Scientist: The target is an archaeal DUF3227 domain-containing protein, or possibly one domain of it: MNSANFDDLVSQSVTEAMSEILGTNTWKAINFFFDTKTAARKPEAFATLLDKMFGLTSKVLQRKIGEILLGKVGSVQQSSNNLDFRQSLQLAKARFPMPSLSGQLKS

The starting binder is a nanobody, numbered sequentially rather than by an antibody scheme: QVQLQESGGGLVQAGGSLRLSCTTSGFPFEDLFLSWFRQAPGEEREFVGAIVPFLGIADYADSVKGRFTISRDNAKNTFYLQMNSLKTEDTAVYYCAAALNIVRIYTGNPEYWGQGTQVTVSS

Where do they meet?

Colleague: On a mostly helical, hydrophobic surface. The binder's CDR2 lies against target Phe32, Phe33, Leu49, Lys52 and Met53, while CDR3 covers target Thr26, Ala29, Ile30, Phe33, Met53 and Phe54. All the structures and outcomes here are computed, not measured.

Scientist: What does Val52Tyr/Phe54Arg/Ile57Phe do to the starting binder?

Colleague: The modelled interaction gets much weaker. In the original CDR2, Val52 touches target Phe33 and Met53, binder Phe54 rests on target Leu49 and Lys52, and binder Ile57 meets target Phe32 and Phe33. The mutant cannot be placed reliably. Larger rings may crowd the site, and arginine may repel the target's lysine, but these effects cannot be separated.

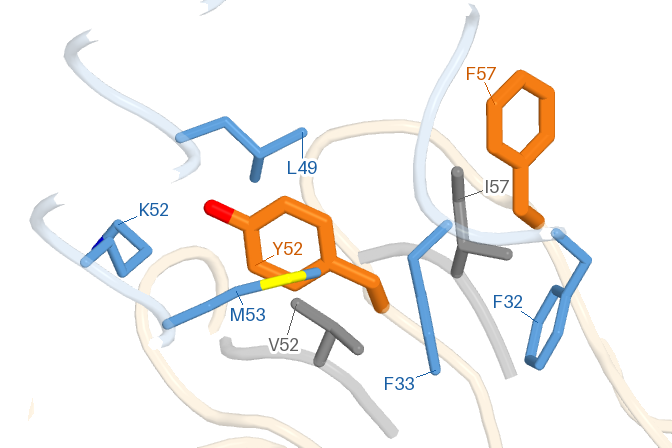
Val52Tyr and Ile57Phe near target Phe32, Phe33 and Met53, with old side chains gray, new ones orange and target residues blue. Each close-up shows one of several predicted models, with close polar atoms joined by dashes; only those that persist from model to model count as bonds in the text.

Scientist: How about Asp31Gln/Ile57Tyr?

Colleague: It is a poorer predicted binder than the start, which remains the current lead. Asp31 in CDR1 only grazes target Lys52, but glutamine gives up a complementary charge. Tyrosine brings bulk and a hydroxyl where binder Ile57 meets two target rings. Either could matter, and the new contacts are uncertain.

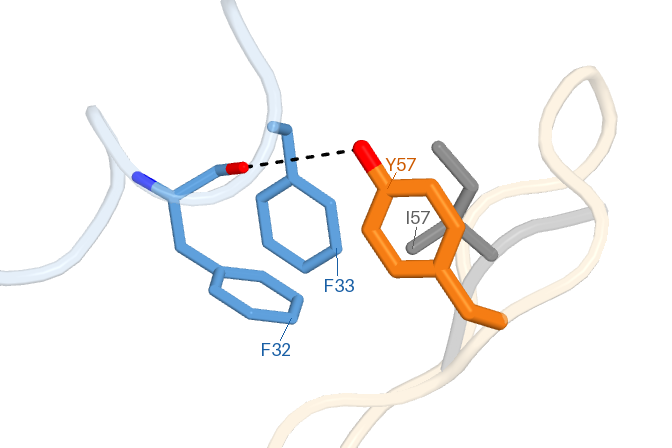
Ile57Tyr beside target Phe32 and Phe33.

Scientist: And Ala58Thr/Val103Leu/Tyr106Phe?

Colleague: The predicted effect is strongly negative. Binder Ala58 hardly reaches target Phe32. In CDR3, however, Val103 sits against target Thr26 and Phe54, and binder Tyr106 covers target Ala29, Ile30 and Phe33. The mutant keeps both CDR3 positions hydrophobic yet has no dependable pose, suggesting that hydrophobicity alone is not enough.

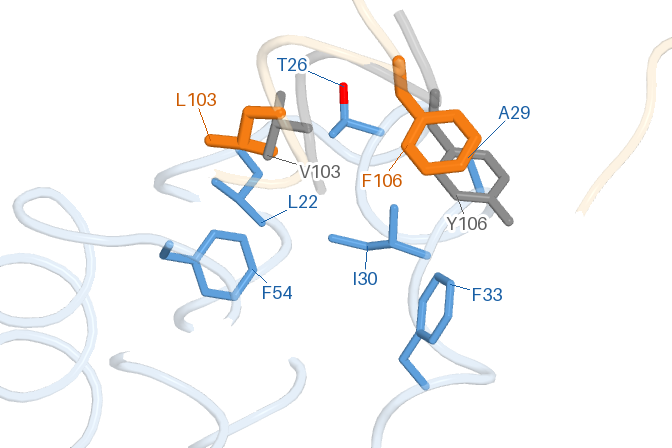
Val103Leu and Tyr106Phe among target Thr26, Ala29, Ile30, Phe33 and Phe54.

Scientist: What about Tyr106Phe alone?

Colleague: It is expected to reduce affinity, though less than the triple mutant, so the other two substitutions probably add a cost there. The ring that lies on target Ala29, Ile30 and Phe33 loses only its hydroxyl, yet the binder's placement becomes uncertain. No hydrogen bond to the target is evident for that hydroxyl, so the contacts do not explain the loss.

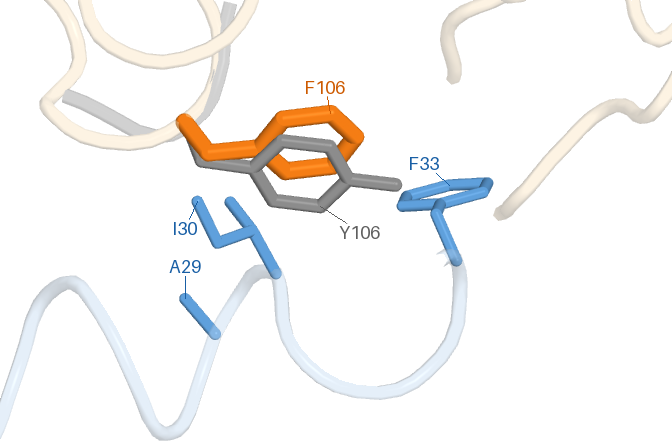
Tyr106Phe beside target Ala29, Ile30 and Phe33.

Scientist: How does Ile102Val/Tyr106Ile fare?

Colleague: The modelled interface deteriorates sharply. Binder Ile102 sits among target Ile30, Phe33, Met53 and Phe54, and its backbone hydrogen-bonds to that of Met53. Valine is a carbon shorter, while isoleucine at 106 replaces a flat ring with a branched chain. No convincing complex emerges, perhaps because the pair fills this hydrophobic patch poorly.

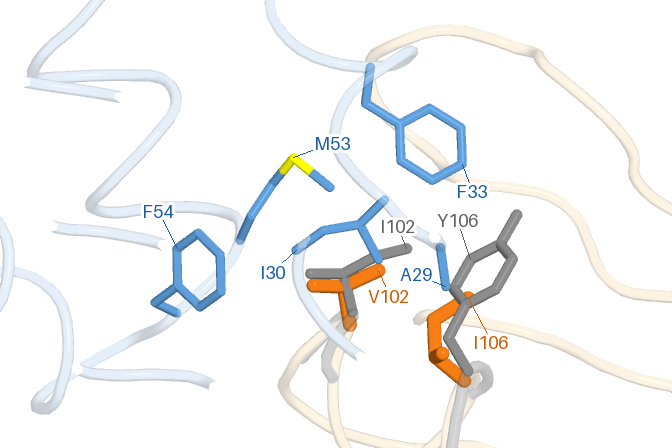
Ile102Val and Tyr106Ile with target Ala29, Ile30, Phe33, Met53 and Phe54.

Scientist: What happens with Phe54Glu?

Colleague: That mutant is a far poorer predicted binder. The binder's ring normally lies against target Leu49 and Lys52, and without it the pose is unresolved. Glutamate could in principle pair with the lysine, but much of a lysine side chain is hydrocarbon. I infer that nonpolar contact matters more here than an opposite charge.

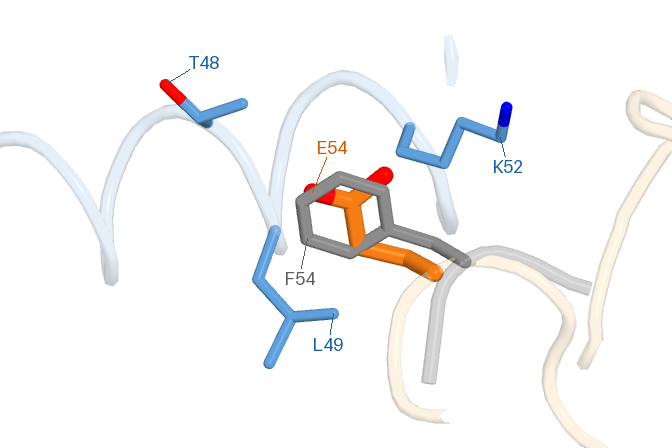
Phe54Glu near target Thr48, Leu49 and Lys52.

Scientist: And Ile57Met/Tyr106Ile?

Colleague: The modelled interaction weakens greatly, so the start is still the current lead. Both original side chains touch target Phe33, and the mutant has no reliable arrangement to compare. Methionine is more flexible than isoleucine, and position 106 again loses its ring. That fits a preference for tyrosine without isolating it.

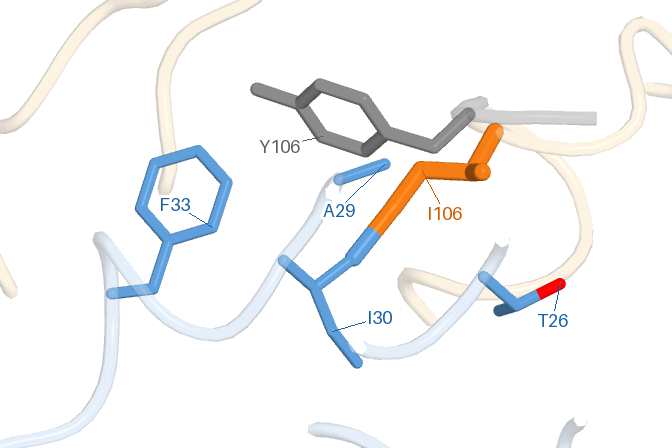
Tyr106Ile with target Thr26, Ala29, Ile30 and Phe33.

Scientist: What about Phe33Val/Ala58Met/Asn101Phe?

Colleague: It is a better predicted binder and becomes the current lead. Binder Asn101 touches target Phe54, whereas phenylalanine there also reaches target Gly55. Binder position 33 gives up its contact with target Met53, and neither Val33 nor Met58 steadily engages the target.

Backbone hydrogen bonds appear between binder Ile102 and target Lys52, and between binder Val103 and target Met53. Meanwhile, Ile102 trades its packing against target Ile30 and Phe54 for Lys52, and binder Val52 leaves target Met53. The backbone pairing may outweigh those losses, but no single substitution can take the credit.

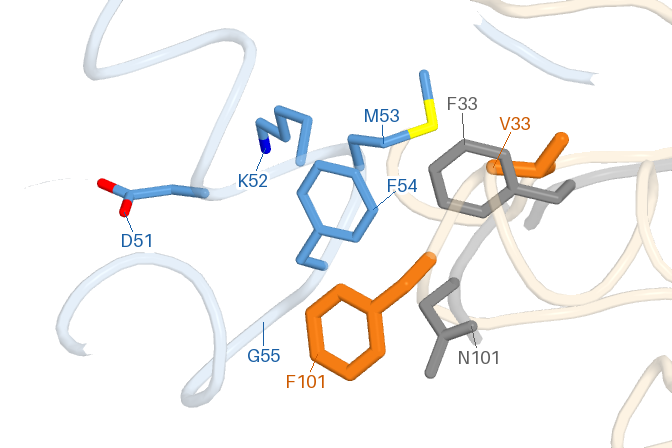
Asn101Phe and Phe33Val along target Asp51 to Gly55.

Scientist: On that background, what does Ile57Lys do?

Colleague: It is expected to reduce affinity substantially and is not kept. Isoleucine and lysine both lie against target Phe33, so the contacts offer little explanation. Putting a charge beside a hydrophobic surface may be costly in this particular pose.

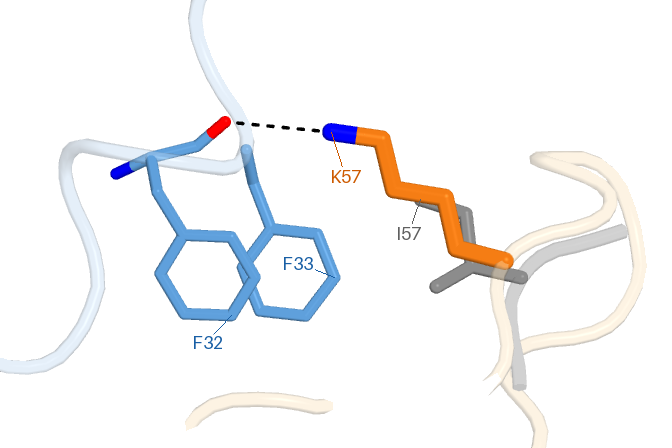
Ile57Lys beside target Phe32 and Phe33.

Scientist: How about Phe54Met/Leu55Ile/Thr107Val?

Colleague: The modelled interface deteriorates badly. In the current lead, binder Phe54 touches target Thr48, Leu49 and Lys52, binder Leu55 bridges target Phe33 and Leu49, and binder Thr107 just brushes target Thr26. The mutant's placement is uncertain. Losing a ring and moving a branch point might spoil the fit of CDR2, although the change at 107 could contribute.

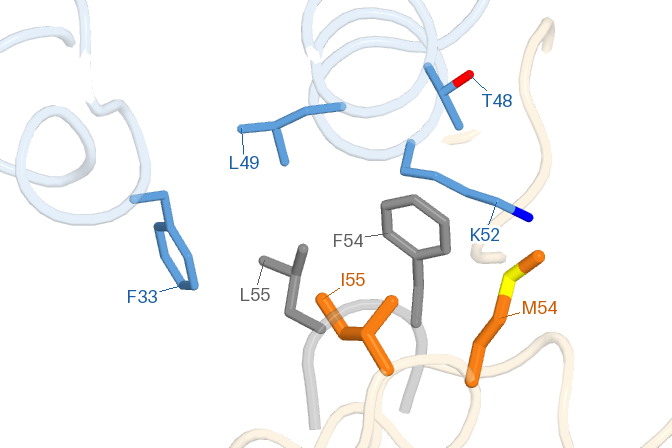
Phe54Met and Leu55Ile, laid onto the earlier design's pose, near target Phe33, Thr48, Leu49 and Lys52.

Scientist: And Phe54Asn/Phe101Leu/Tyr106Gly?

Colleague: The predicted effect is large and negative. Three binder rings disappear: one beside target Leu49 and Lys52, one on target Phe54 and Gly55, and one over target Ile30, Phe32 and Phe33. No credible pose remains, plausibly because so much packing surface is gone. Glycine may also loosen CDR3.

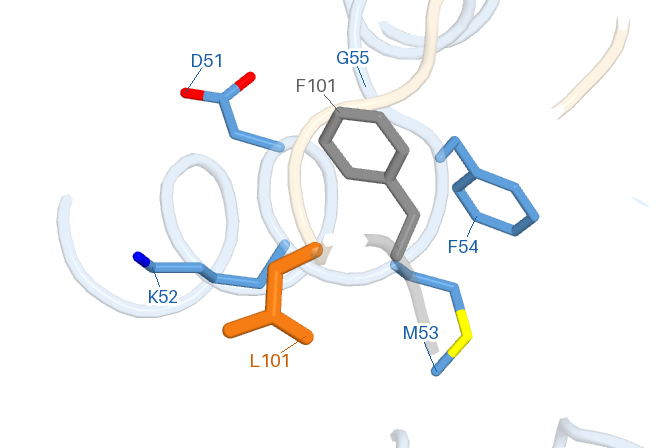
Phe101Leu, laid onto the earlier design's pose, along target Asp51 to Gly55.

Scientist: What comes of Leu55Phe/Tyr106Leu/Thr107Tyr?

Colleague: It is a much poorer predicted binder, leaving the current lead unchanged. The leucine spanning target Phe33 and Leu49 becomes bulkier, position 106 loses its ring, and a large side chain replaces the threonine near target Thr26. The new contacts cannot be trusted, but rings added elsewhere apparently do not make up for the original shapes.

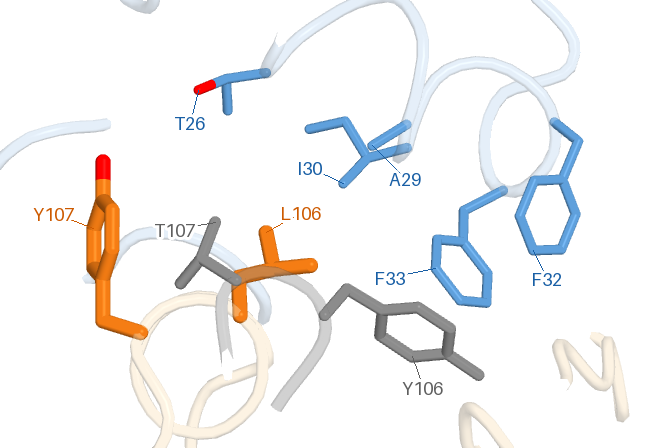
Tyr106Leu and Thr107Tyr with target Thr26, Ala29, Ile30, Phe32 and Phe33.

Scientist: How does Ile57Lys/Phe101Asn fare?

Colleague: The modelled interaction gets stronger, and this mutant becomes the current lead. The pose shifts, with binder Lys57 touching target Phe32 as well as Phe33. The restored Asn101 loses the ring's packing against target Gly55, but still touches target Phe54 and hydrogen-bonds to its backbone and to target Thr57. Binder Asp31 gains a salt bridge with target Lys52, binder Val52 regains target Met53, and binder Asp59 reaches target Phe33. The two backbone bonds acquired earlier are lost.

Only position 101 separates this mutant from Ile57Lys alone, so the predictions strongly prefer asparagine to phenylalanine when Lys57 is present. Perhaps its polar contacts support a pose that accommodates the lysine.

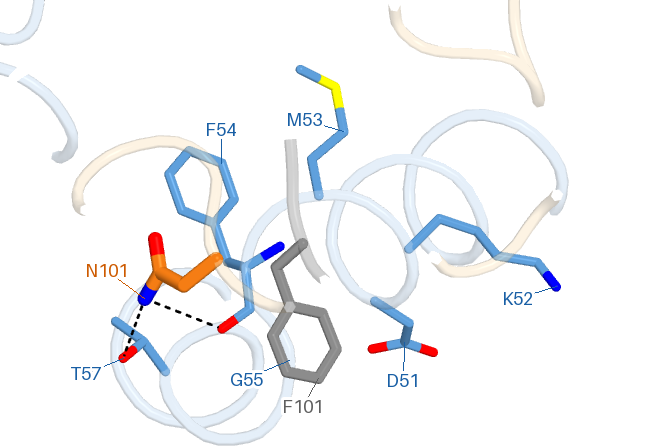
Phe101Asn near target Met53, Phe54, Gly55 and Thr57.

Scientist: What about Val52Arg?

Colleague: A large reduction in affinity is expected. Binder Val52 nestles against target Phe33 and Met53, and with arginine there is no well-defined complex. A long, charged side chain probably finds too little room between those nonpolar neighbours, and would be costly to strip of water.

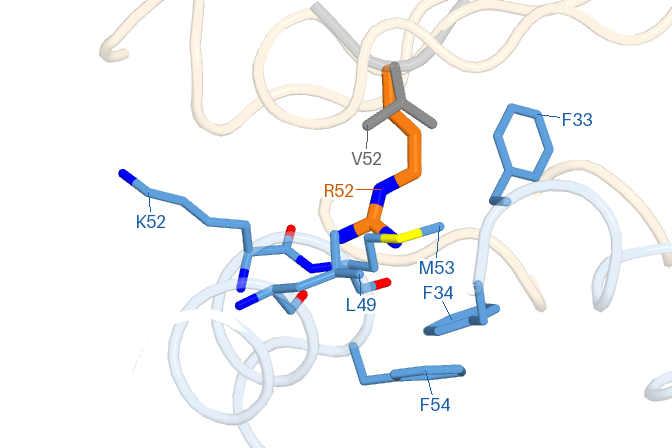
Val52Arg, laid onto the earlier design's pose, among target Phe33, Phe34, Leu49 and Met53.

Scientist: And Met58Ala?

Colleague: The predicted effect is positive, so the original alanine returns to the current lead. Both side chains make only glancing contact with target Phe32 and Phe33, which leaves the gain unexplained. A small residue may simply suit CDR2 between binder Lys57 and Asp59.

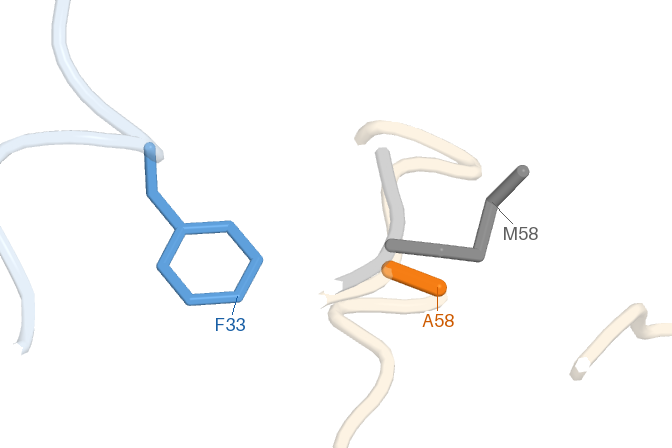
Met58Ala near target Phe33.

Scientist: What does Asn101Ile do?

Colleague: The modelled interface deteriorates severely, so asparagine stays. Isoleucine still touches target Phe54 and adds Met53, but its side chain cannot hydrogen-bond to target Thr57. A backbone bond between binder Leu100 and target Gly55 also disappears. Extra hydrophobic contact seems a poor exchange for these polar links.

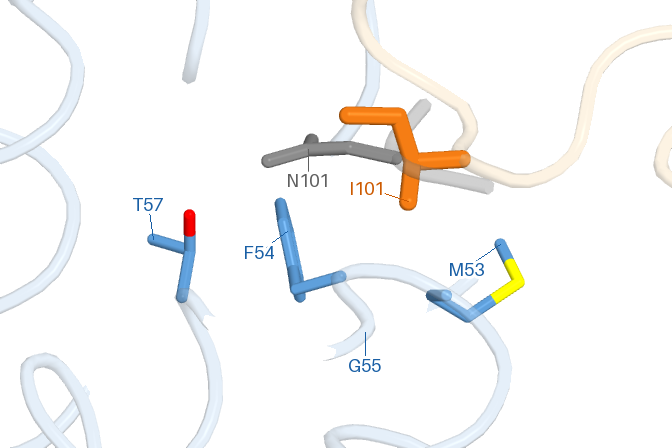
Asn101Ile with target Met53, Phe54, Gly55 and Thr57.

Scientist: Which design ranks highest overall?

Colleague: The current lead after Met58Ala, a far better predicted binder than the start despite differing only by Phe33Val/Ile57Lys: QVQLQESGGGLVQAGGSLRLSCTTSGFPFEDLVLSWFRQAPGEEREFVGAIVPFLGKADYADSVKGRFTISRDNAKNTFYLQMNSLKTEDTAVYYCAAALNIVRIYTGNPEYWGQGTQVTVSS

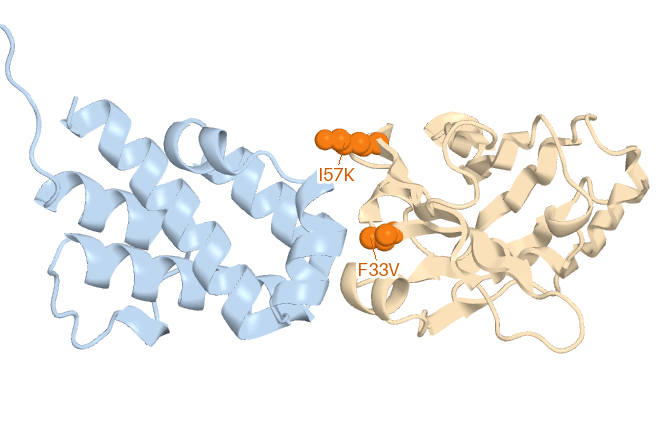
The whole final complex, with the target pale blue, the binder pale orange and the side chains from Phe33Val/Ile57Lys as orange spheres.

Scientist: So what does this target want from a binder?

Colleague: The predictions favor closely fitted hydrophobic cover over target Ile30, Phe33, Leu49, Met53 and Phe54. In the binder's CDR2, that means compact Val52, aromatic Phe54 and aliphatic Leu55. In CDR3, it means branched Ile102 and Val103, with a backbone bond from Ile102 to target Met53, and tyrosine rather than phenylalanine at 106. The preferences at 55, 102 and 103 are less certain, since those positions change only in combinations.

Around that core, they favor polar links: binder Asp31 to target Lys52, binder Asn101 to target Thr57, binder Lys57 to the backbone of target Phe32, and backbone pairing of binder Leu100 with target Gly55. Lys57 is favored alongside Asn101 but not Phe101, and alanine is preferred to methionine at 58. The predictions argue against arginine at binder position 52, replacing the aromatic residues at 54 or 106, and making 101 hydrophobic when Lys57 is present.